Minibinder designs against small ribosomal subunit protein bS20

Target, bacterial bS20: MATHKSAIKRHKQSLKRRLSNQMRRTRIKTLTKELIIAVDAGDRATAEKTLKEAVPVIQKAASAGTIHRNSAGRKVSRLTRKFNSLPSGQ

Starting binder: SREEEIIETRGEIRYLKNKILQTRENMSKSMEDLREVMREEREAEDGEVKEELRKLRKDYKKLLAKLRRNVEDLKEELEEAEEELEELQ

Predicted starting complex, target first:
Amino acid sequence: MATHKSAIKRHKQSLKRRLSNQMRRTRIKTLTKELIIAVDAGDRATAEKTLKEAVPVIQKAASAGTIHRNSAGRKVSRLTRKFNSLPSGQ
Amino acid sequence: SREEEIIETRGEIRYLKNKILQTRENMSKSMEDLREVMREEREAEDGEVKEELRKLRKDYKKLLAKLRRNVEDLKEELEEAEEELEELQ
């Protein structure tokens, strides 16, 4: 029978590592949601700020091997298109 | 060139398929760990130990939700890459 304290320590270390490994994808998803919300609300200022933050995060994730560079290109293009869907009165 | 784009897109598809498999394996292992934690939580008599196991149960459920979402994201990326390959050919 394994000791509870030894098992708890093992699980804590494993979870810390596994959750940490998910952080890049989580941040991309968070920024994507923030952009969509800002665009849907017509908040151009927030949408522009969020896009400027999101593009380097996506590009860094590709450099780090978290996502494929082709997938990163598609994500950036899609976010840029979403931002450009805002009415500008132009 | 077009030929270089085809080769790169095929590589992306292979990468994504492997990543989906790896993520599903991680989910399976994490489910086993969750079941172990839940069993130990039920069996624990010490309240402090029981509380620590409860926190672990919540964290494993959080991890599984993230992994499940990642599989869905990877499937979308795979579908997009497959569509791109079809257009290049």
């Amino acid at each position: 029978m394994a000791t509870h304290k030894s098992a708890i320590k093992r699980h804590k270390q494993s979870l810390k590592r596994r959750l940490s490994n998910q952080m890049r994808r989580t941040r991309i998803k968070t920024l994507t949601k923030e952009l969509i919300i800002a665009v849907d609300a017509g908040d151009r200022a927030t949408a522009e700020k969020t896009l400027k933050e999101a593009v380097p995060v996506i590009q860094k994730a590709a450099s780090a091997g978290t996502i494929h560079r082709n997938s990163a290109g598609r994500k950036v293009s899609r976010l840029t298109r979403k931002f450009n869907s805002l009415p500008s009165g132009q | 060139s077009r030929e270089e784009e085809i080769i790169e897109t095929r590589g992306e598809i292979r990468y994504l398929k492997n990543k989906i498999l790896q993520t599903r394996e991680n989910m399976s292992k994490s489910m086993e760990d969750l079941r172990e934690v839940m069993r130990e939580e039920r069996e624990a008599e010490d309240g402090e130990v029981k509380e620590e196991l409860r926190k672990l149960r919540k964290d494993y459920k959080k991890l599984l939700a993230k992994l499940r979402r990642n599989v869905e994201d990877l499937k979308e990326e795979l579908e997009e890459a497959e569509e791109e390959l079809e257009e290049l050919q």

All structures and outcomes here were computed rather than measured, and real binding may differ.

Design 1. The mutation E77->K reversed a charge on the binder's second helix, where the glutamate formed salt bridges with target R25 and K75 and lay against S71. Introducing it sharply lowered predicted affinity. The model could no longer place the binder reliably, probably because lysine brought repulsion to a site between positive side chains. The starting binder remained the baseline.

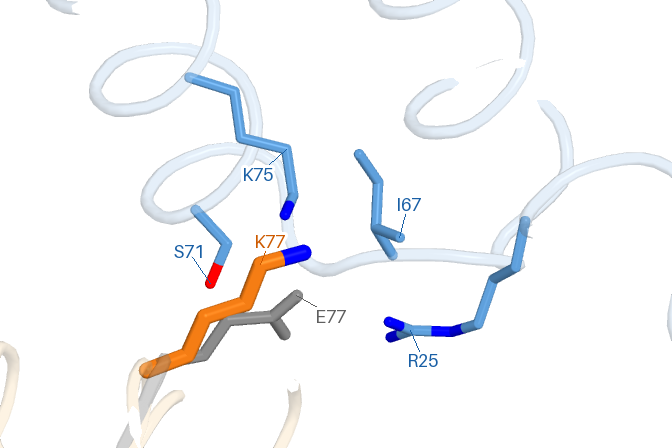
E77->K laid onto the earlier pose near target R25, S71 and K75, with the old side chain gray, the new one orange and target residues blue. Only one of the repeated predictions is pictured each time, with dashes for its possible hydrogen bonds; only those that persist from model to model count as bonds in the text.

Design 2. E36->N, E40->W and Y60->W came together. Binder E36 had paired with target R10, E40 had grazed H4 and A7, and Y60 had touched L15 and hydrogen-bonded to H11. In this binder, the combination greatly reduced predicted binding. W40 spread across target H4, A7, I8 and H11, and W60 reached R18, but the R10 salt bridge and position 60's hydrogen bond were gone. The added bulk apparently did not compensate for lost polar pairings.

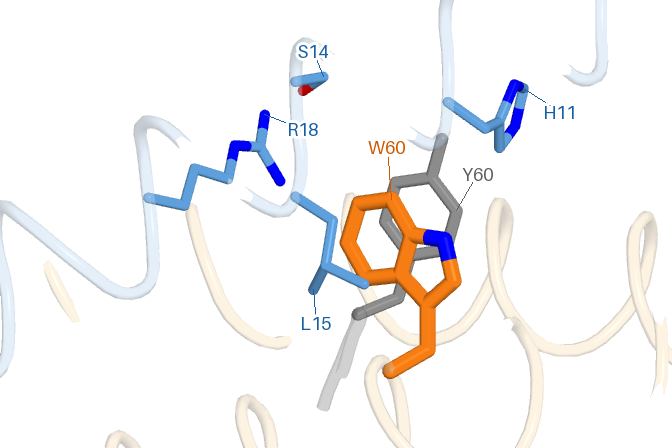
Y60->W beside target H11, S14, L15 and R18.

Design 3. D33->L, L67->F and E80->R replaced an aspartate paired with target R18, a leucine against Q22 and a glutamate paired with R78. Against the baseline, the variant lost heavily on predicted affinity. No dependable binding arrangement emerged. Removing acidic partners from target arginines was a plausible cause, though the larger F67 may also have contributed.

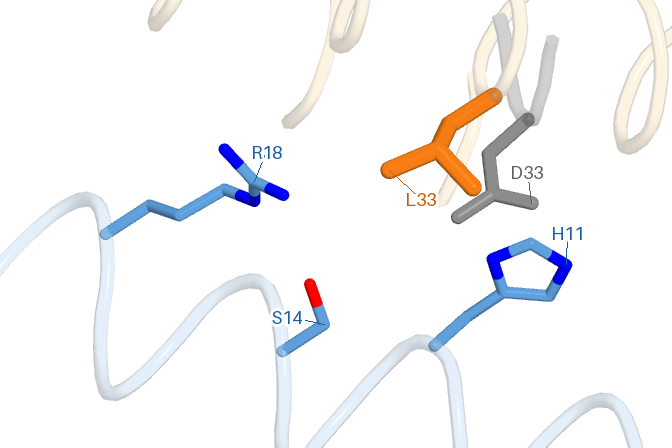
D33->L beside target H11, S14 and R18.

Design 4. Y15->F removed a hydroxyl from the binder's first helix, where tyrosine hydrogen-bonded to the backbone of target G65 and rested against H68. Its computed effect on binding was favorable. The phenylalanine kept H68 and added I67, suggesting that nonpolar contact with this target loop mattered more than the hydrogen bond. This became the baseline.

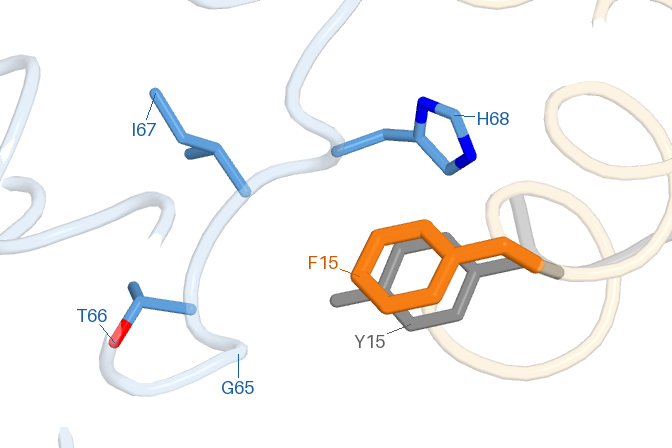
Y15->F at the target loop from G65 to H68.

Design 5. E8->S, E40->H and E84->R removed glutamates that paired with target R69, skimmed the region around H4, and paired with R74, respectively. Scored against the target, the variant showed essentially no change in predicted affinity. S8 hydrogen-bonded to target N70 and H40 to H4, while R84 sat near the like-charged R74. Either gains offset losses or these salt bridges contributed little. The baseline stayed.

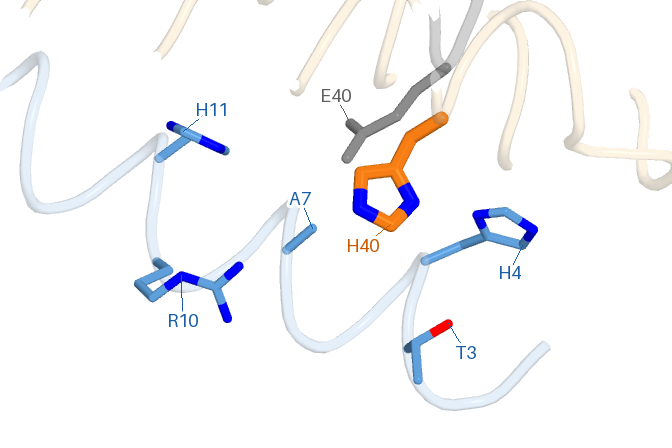
E40->H beside target H4, A7, R10 and H11.

Design 6. E8->P, F15->W and E40->V altered the partner of target R69, the ring against I67 and H68, and the glutamate skimming H4. Introducing them raised predicted affinity. The tryptophan extended its coverage to target G65 and V40 settled against H4, while P8 gave up the salt bridge. Better nonpolar coverage was a likely reason, though this design alone could not apportion credit. All three were carried into the new baseline.

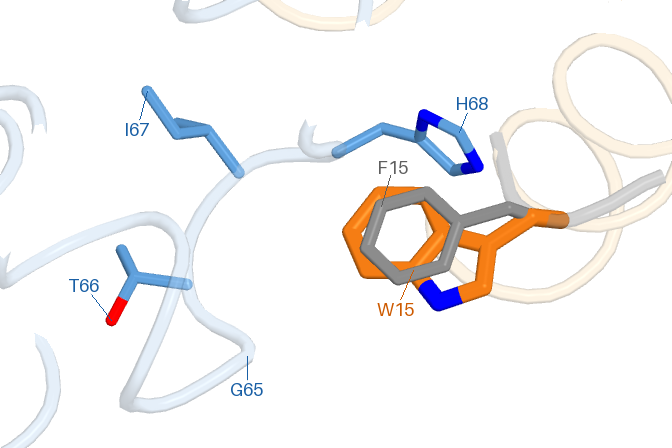
F15->W beside target G65, T66, I67 and H68.

Design 7. A44->V enlarged a residue in the binder's connecting loop that only brushed target H4. The mutation did not appreciably alter predicted binding. Valine made fuller contact with H4, but binder V40 already touched that residue, so more coverage perhaps had little to offer. It was not kept.

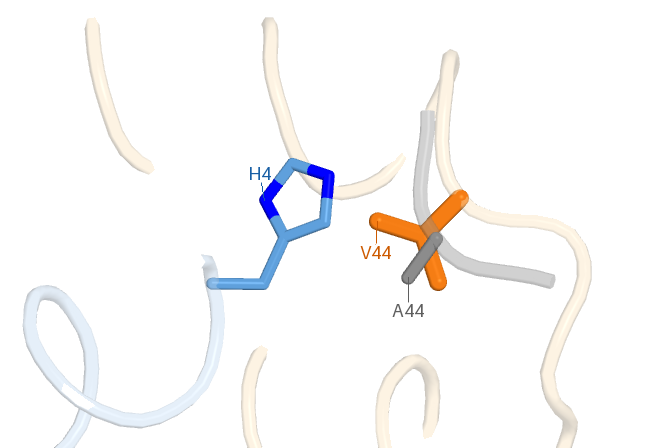
A44->V beside target H4.

Design 8. E12->M, E43->W and L53->I were combined. Binder E12 had touched target H68 and N70, hydrogen-bonded to S71 and formed a salt bridge with R74; E43 had grazed H4, and L53 had met I8. The variant fell far behind the baseline on predicted affinity. I53 still met I8 and W43 found no lasting partner, while M12 retained only a contact with S71. Loss of the glutamate's polar network was the likeliest explanation.

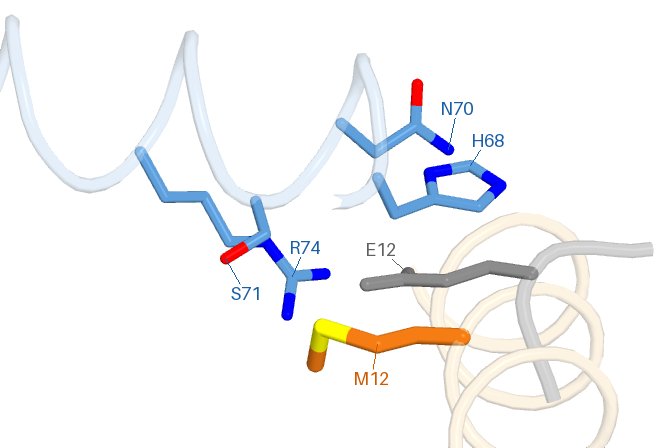
E12->M beside target H68, N70, S71 and R74.

Design 9. K19->R, E43->P and L63->A changed a lysine bonded to the backbone of target G65, the glutamate near H4, and a leucine nestled among L15, R18 and L19. The predicted effect on binding was unfavorable. Binder R19 added a backbone hydrogen bond to target T66, but A63 reached only L19. The alanine probably left that patch underfilled, and the proline may also have disturbed the end of the first helix.

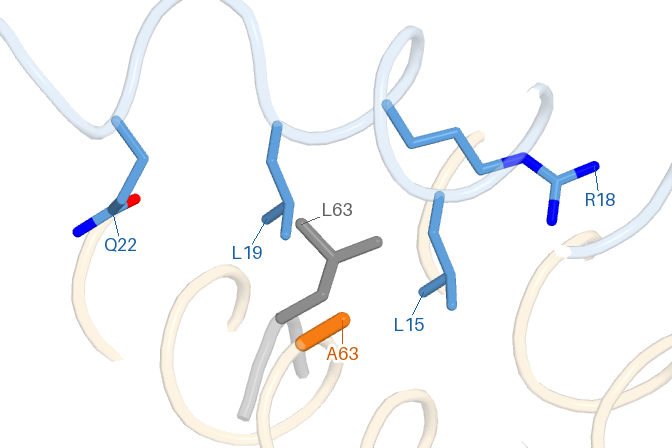
L63->A beside target L15, R18, L19 and Q22.

Design 10. L63->I, L67->Q and E80->L replaced the same leucine, its neighbor against target Q22, and a glutamate bridging R74 and R78. The variant showed a loss in computed affinity. I63 no longer reached target L15, Q67 made no persistent contact, and L80 only skimmed the arginines. Each mutation gave something up, so the cost could not be assigned to one.

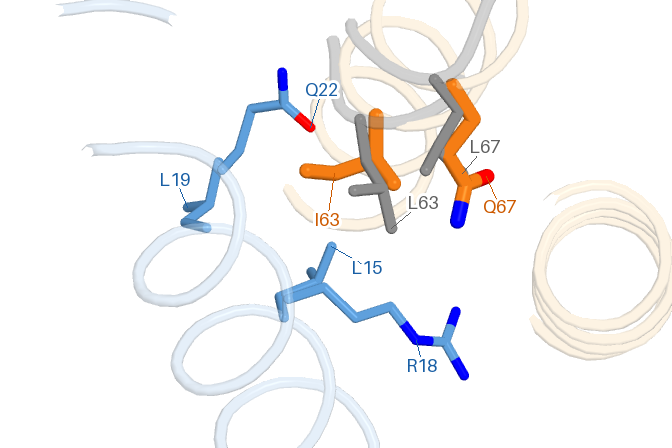
L63->I and L67->Q beside target L15, R18, L19 and Q22.

Design 11. V40->F, E45->L and R69->Q changed the valine against target H4, a loop residue with no regular partner, and an arginine near the like-charged target K29. Introducing them left predicted affinity about level. F40 added target A7, L45 remained unengaged, and Q69 touched K29 without the charge repulsion. The contacts did not explain why these apparent improvements brought no gain, and none was kept.

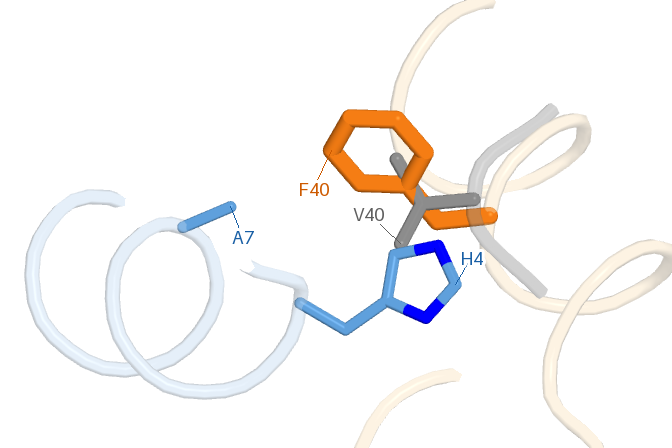
V40->F beside target H4 and A7.

Design 12. L16->E, L63->Y and E77->K replaced a leucine grazing target S71, the leucine among L15, R18 and L19, and the glutamate bridging R25 and K75. Together they greatly reduced predicted binding. The complex had no trustworthy geometry. E77->K alone had done the same in design 1, so little could be learned about the other mutations.

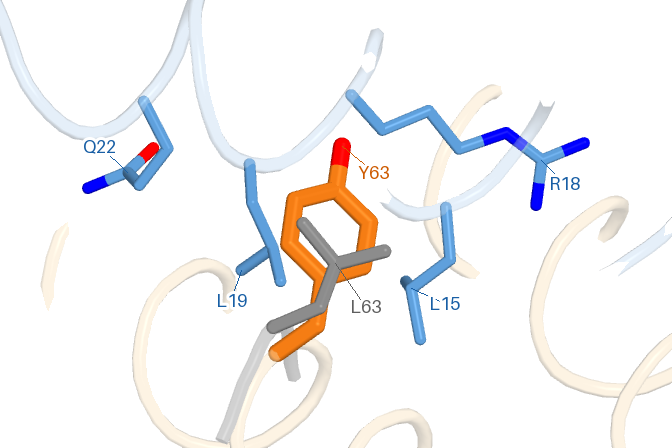
L63->Y beside target L15, R18, L19 and Q22.

Design 13. K29->E, E52->I and E77->D changed a binder lysine at the edge of target R18, a glutamate touching I8 and paired with K12, and the glutamate between R25 and K75. Against the baseline, the variant lost on predicted affinity. E29 gained a salt bridge to R18, but I52 lost the one to K12, and D77 held K75 without R25. Aspartate seemed too short to serve both, suggesting that reach mattered alongside charge.

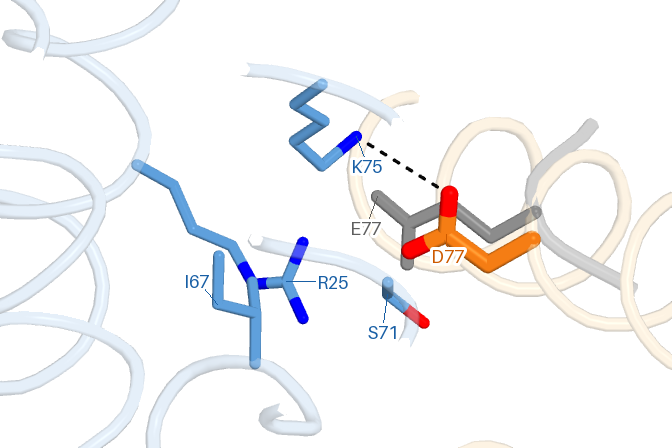
E77->D beside target R25, I67, S71 and K75.

Design 14. Y60->N, N70->H and E84->K altered the binder's ring against target H11 and L15, its hydrogen bond partner for Q22, and a salt bridge to R74. The computed effect on binding was strongly unfavorable. H70 kept Q22 and added a hydrogen bond to R25, but N60 lost H11 and scarcely reached L15, and K84 disengaged. Since a positive residue at 84 had been tolerated in design 5, the missing ring at 60 was the stronger suspect.

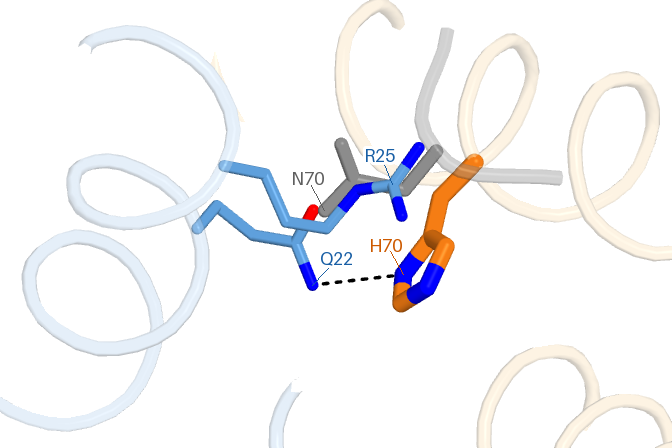
Binder N70->H beside target Q22 and R25.

Design 15. V37->H, L63->F and E77->Y put rings in place of the valine against target H11, the leucine among L15, R18 and L19, and the glutamate bridging R25 and K75. The variant showed a large loss in predicted affinity. The binder's placement became too uncertain to read contacts. Losing the charge at 77 could account for this, as could crowding at 37 or 63.

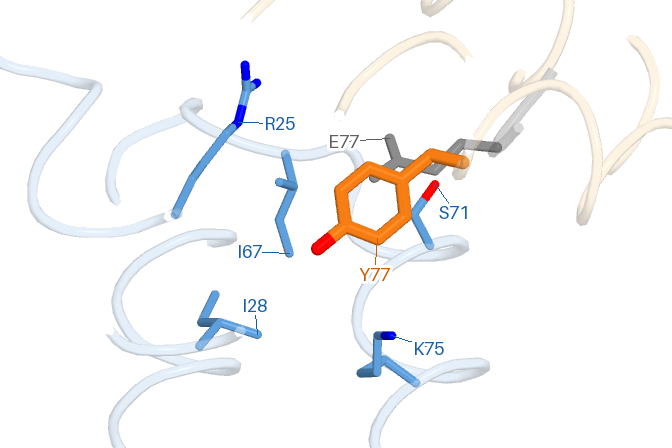
E77->Y beside target R25, I28, I67, S71 and K75.

Design 16. D59->S shortened and neutralized a binder residue lying against target L15. Introducing it kept predicted affinity about the same. Serine preserved the contact, and the aspartate had formed no salt bridge, so its charge was probably dispensable. The baseline retained D59.

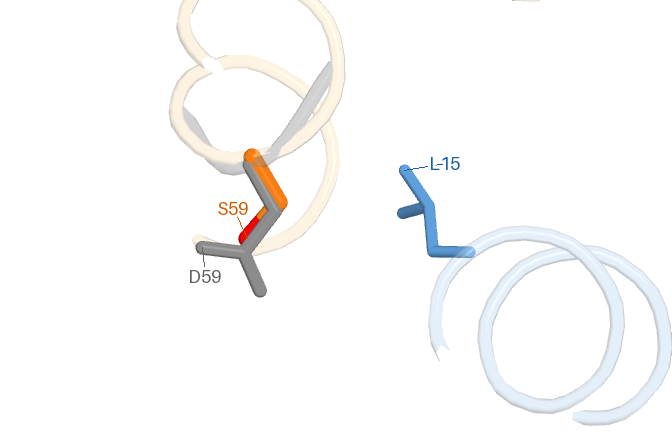
D59->S beside target L15.

Design 17. W15->F shrank the binder ring that covered target G65, I67 and H68. On its own, this mutation reduced predicted binding. Phenylalanine kept I67 and H68 but lost G65. This isolated a contribution from the tryptophan introduced in design 6, probably through its broader coverage of the loop, and W15 stayed.

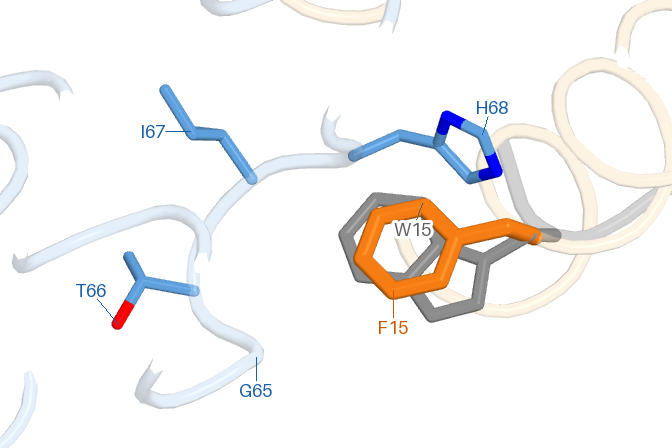
W15->F beside target G65, T66, I67 and H68.

Design 18. P8->Q, Y60->H and E84->I replaced a proline grazing target N70, the tyrosine against H11 and L15, and a glutamate paired with R74. Against the baseline, the variant won on predicted affinity. Q8 remained marginal, H60 kept both the hydrogen bond to H11 and the L15 contact, and I84 lay against R74, which binder E12 and E80 still paired with. Glutamine may have suited the helix better than proline, but the contacts singled out no cause. All three were kept.

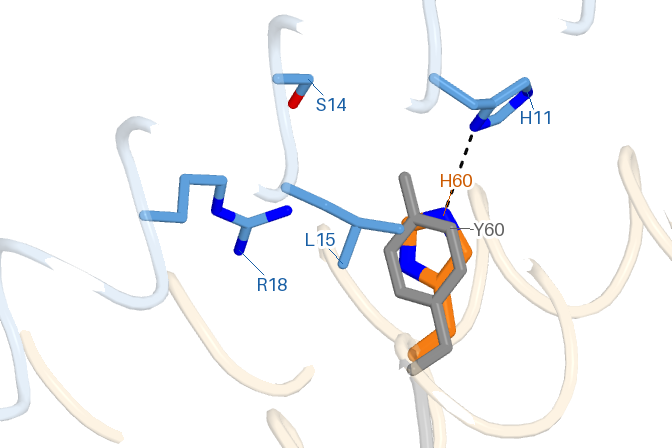
Y60->H beside target H11, S14, L15 and R18.

Design 18 was the best overall, with a confidently modelled interface and predicted binding far better than the start. Its net mutations were E8->Q, Y15->W, E40->V, Y60->H and E84->I.

Final binder: SREEEIIQTRGEIRWLKNKILQTRENMSKSMEDLREVMRVEREAEDGEVKEELRKLRKDHKKLLAKLRRNVEDLKEELEEAEEILEELQ

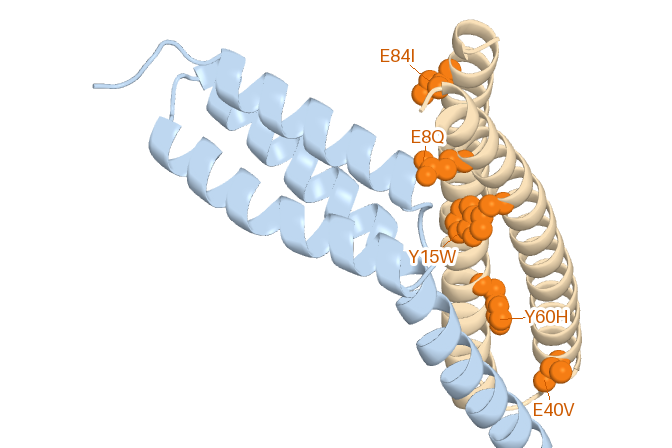
The final complex, with the target pale blue, the binder pale orange and side chains that differ from the start as orange spheres.

For this positively charged target, the predictions favored well-placed acidic side chains. The clearest was binder E77, long enough to bridge target R25 and K75. E12 at target S71 and R74 also appeared important, as did D33 at R18, E36 at R10, E52 at K12 and E80 at R74 and R78, although these were only changed alongside other mutations. The salt bridges from binder positions 8 and 84 appeared expendable.

The predictions also favored a broad aromatic side chain at binder position 15 against the target's G65 to H68 loop, with tryptophan ahead of phenylalanine and phenylalanine ahead of tyrosine. Leucine suited position 63, where it spanned target L15, R18 and L19. Position 60 did best with histidine or tyrosine, rings that hydrogen-bonded to target H11 while touching L15.

The predictions argued against a positive charge at binder position 77 and, less directly, against removing the other central acids or reshaping L63. Adding bulk near target H4 beyond binder V40 brought no predicted gain.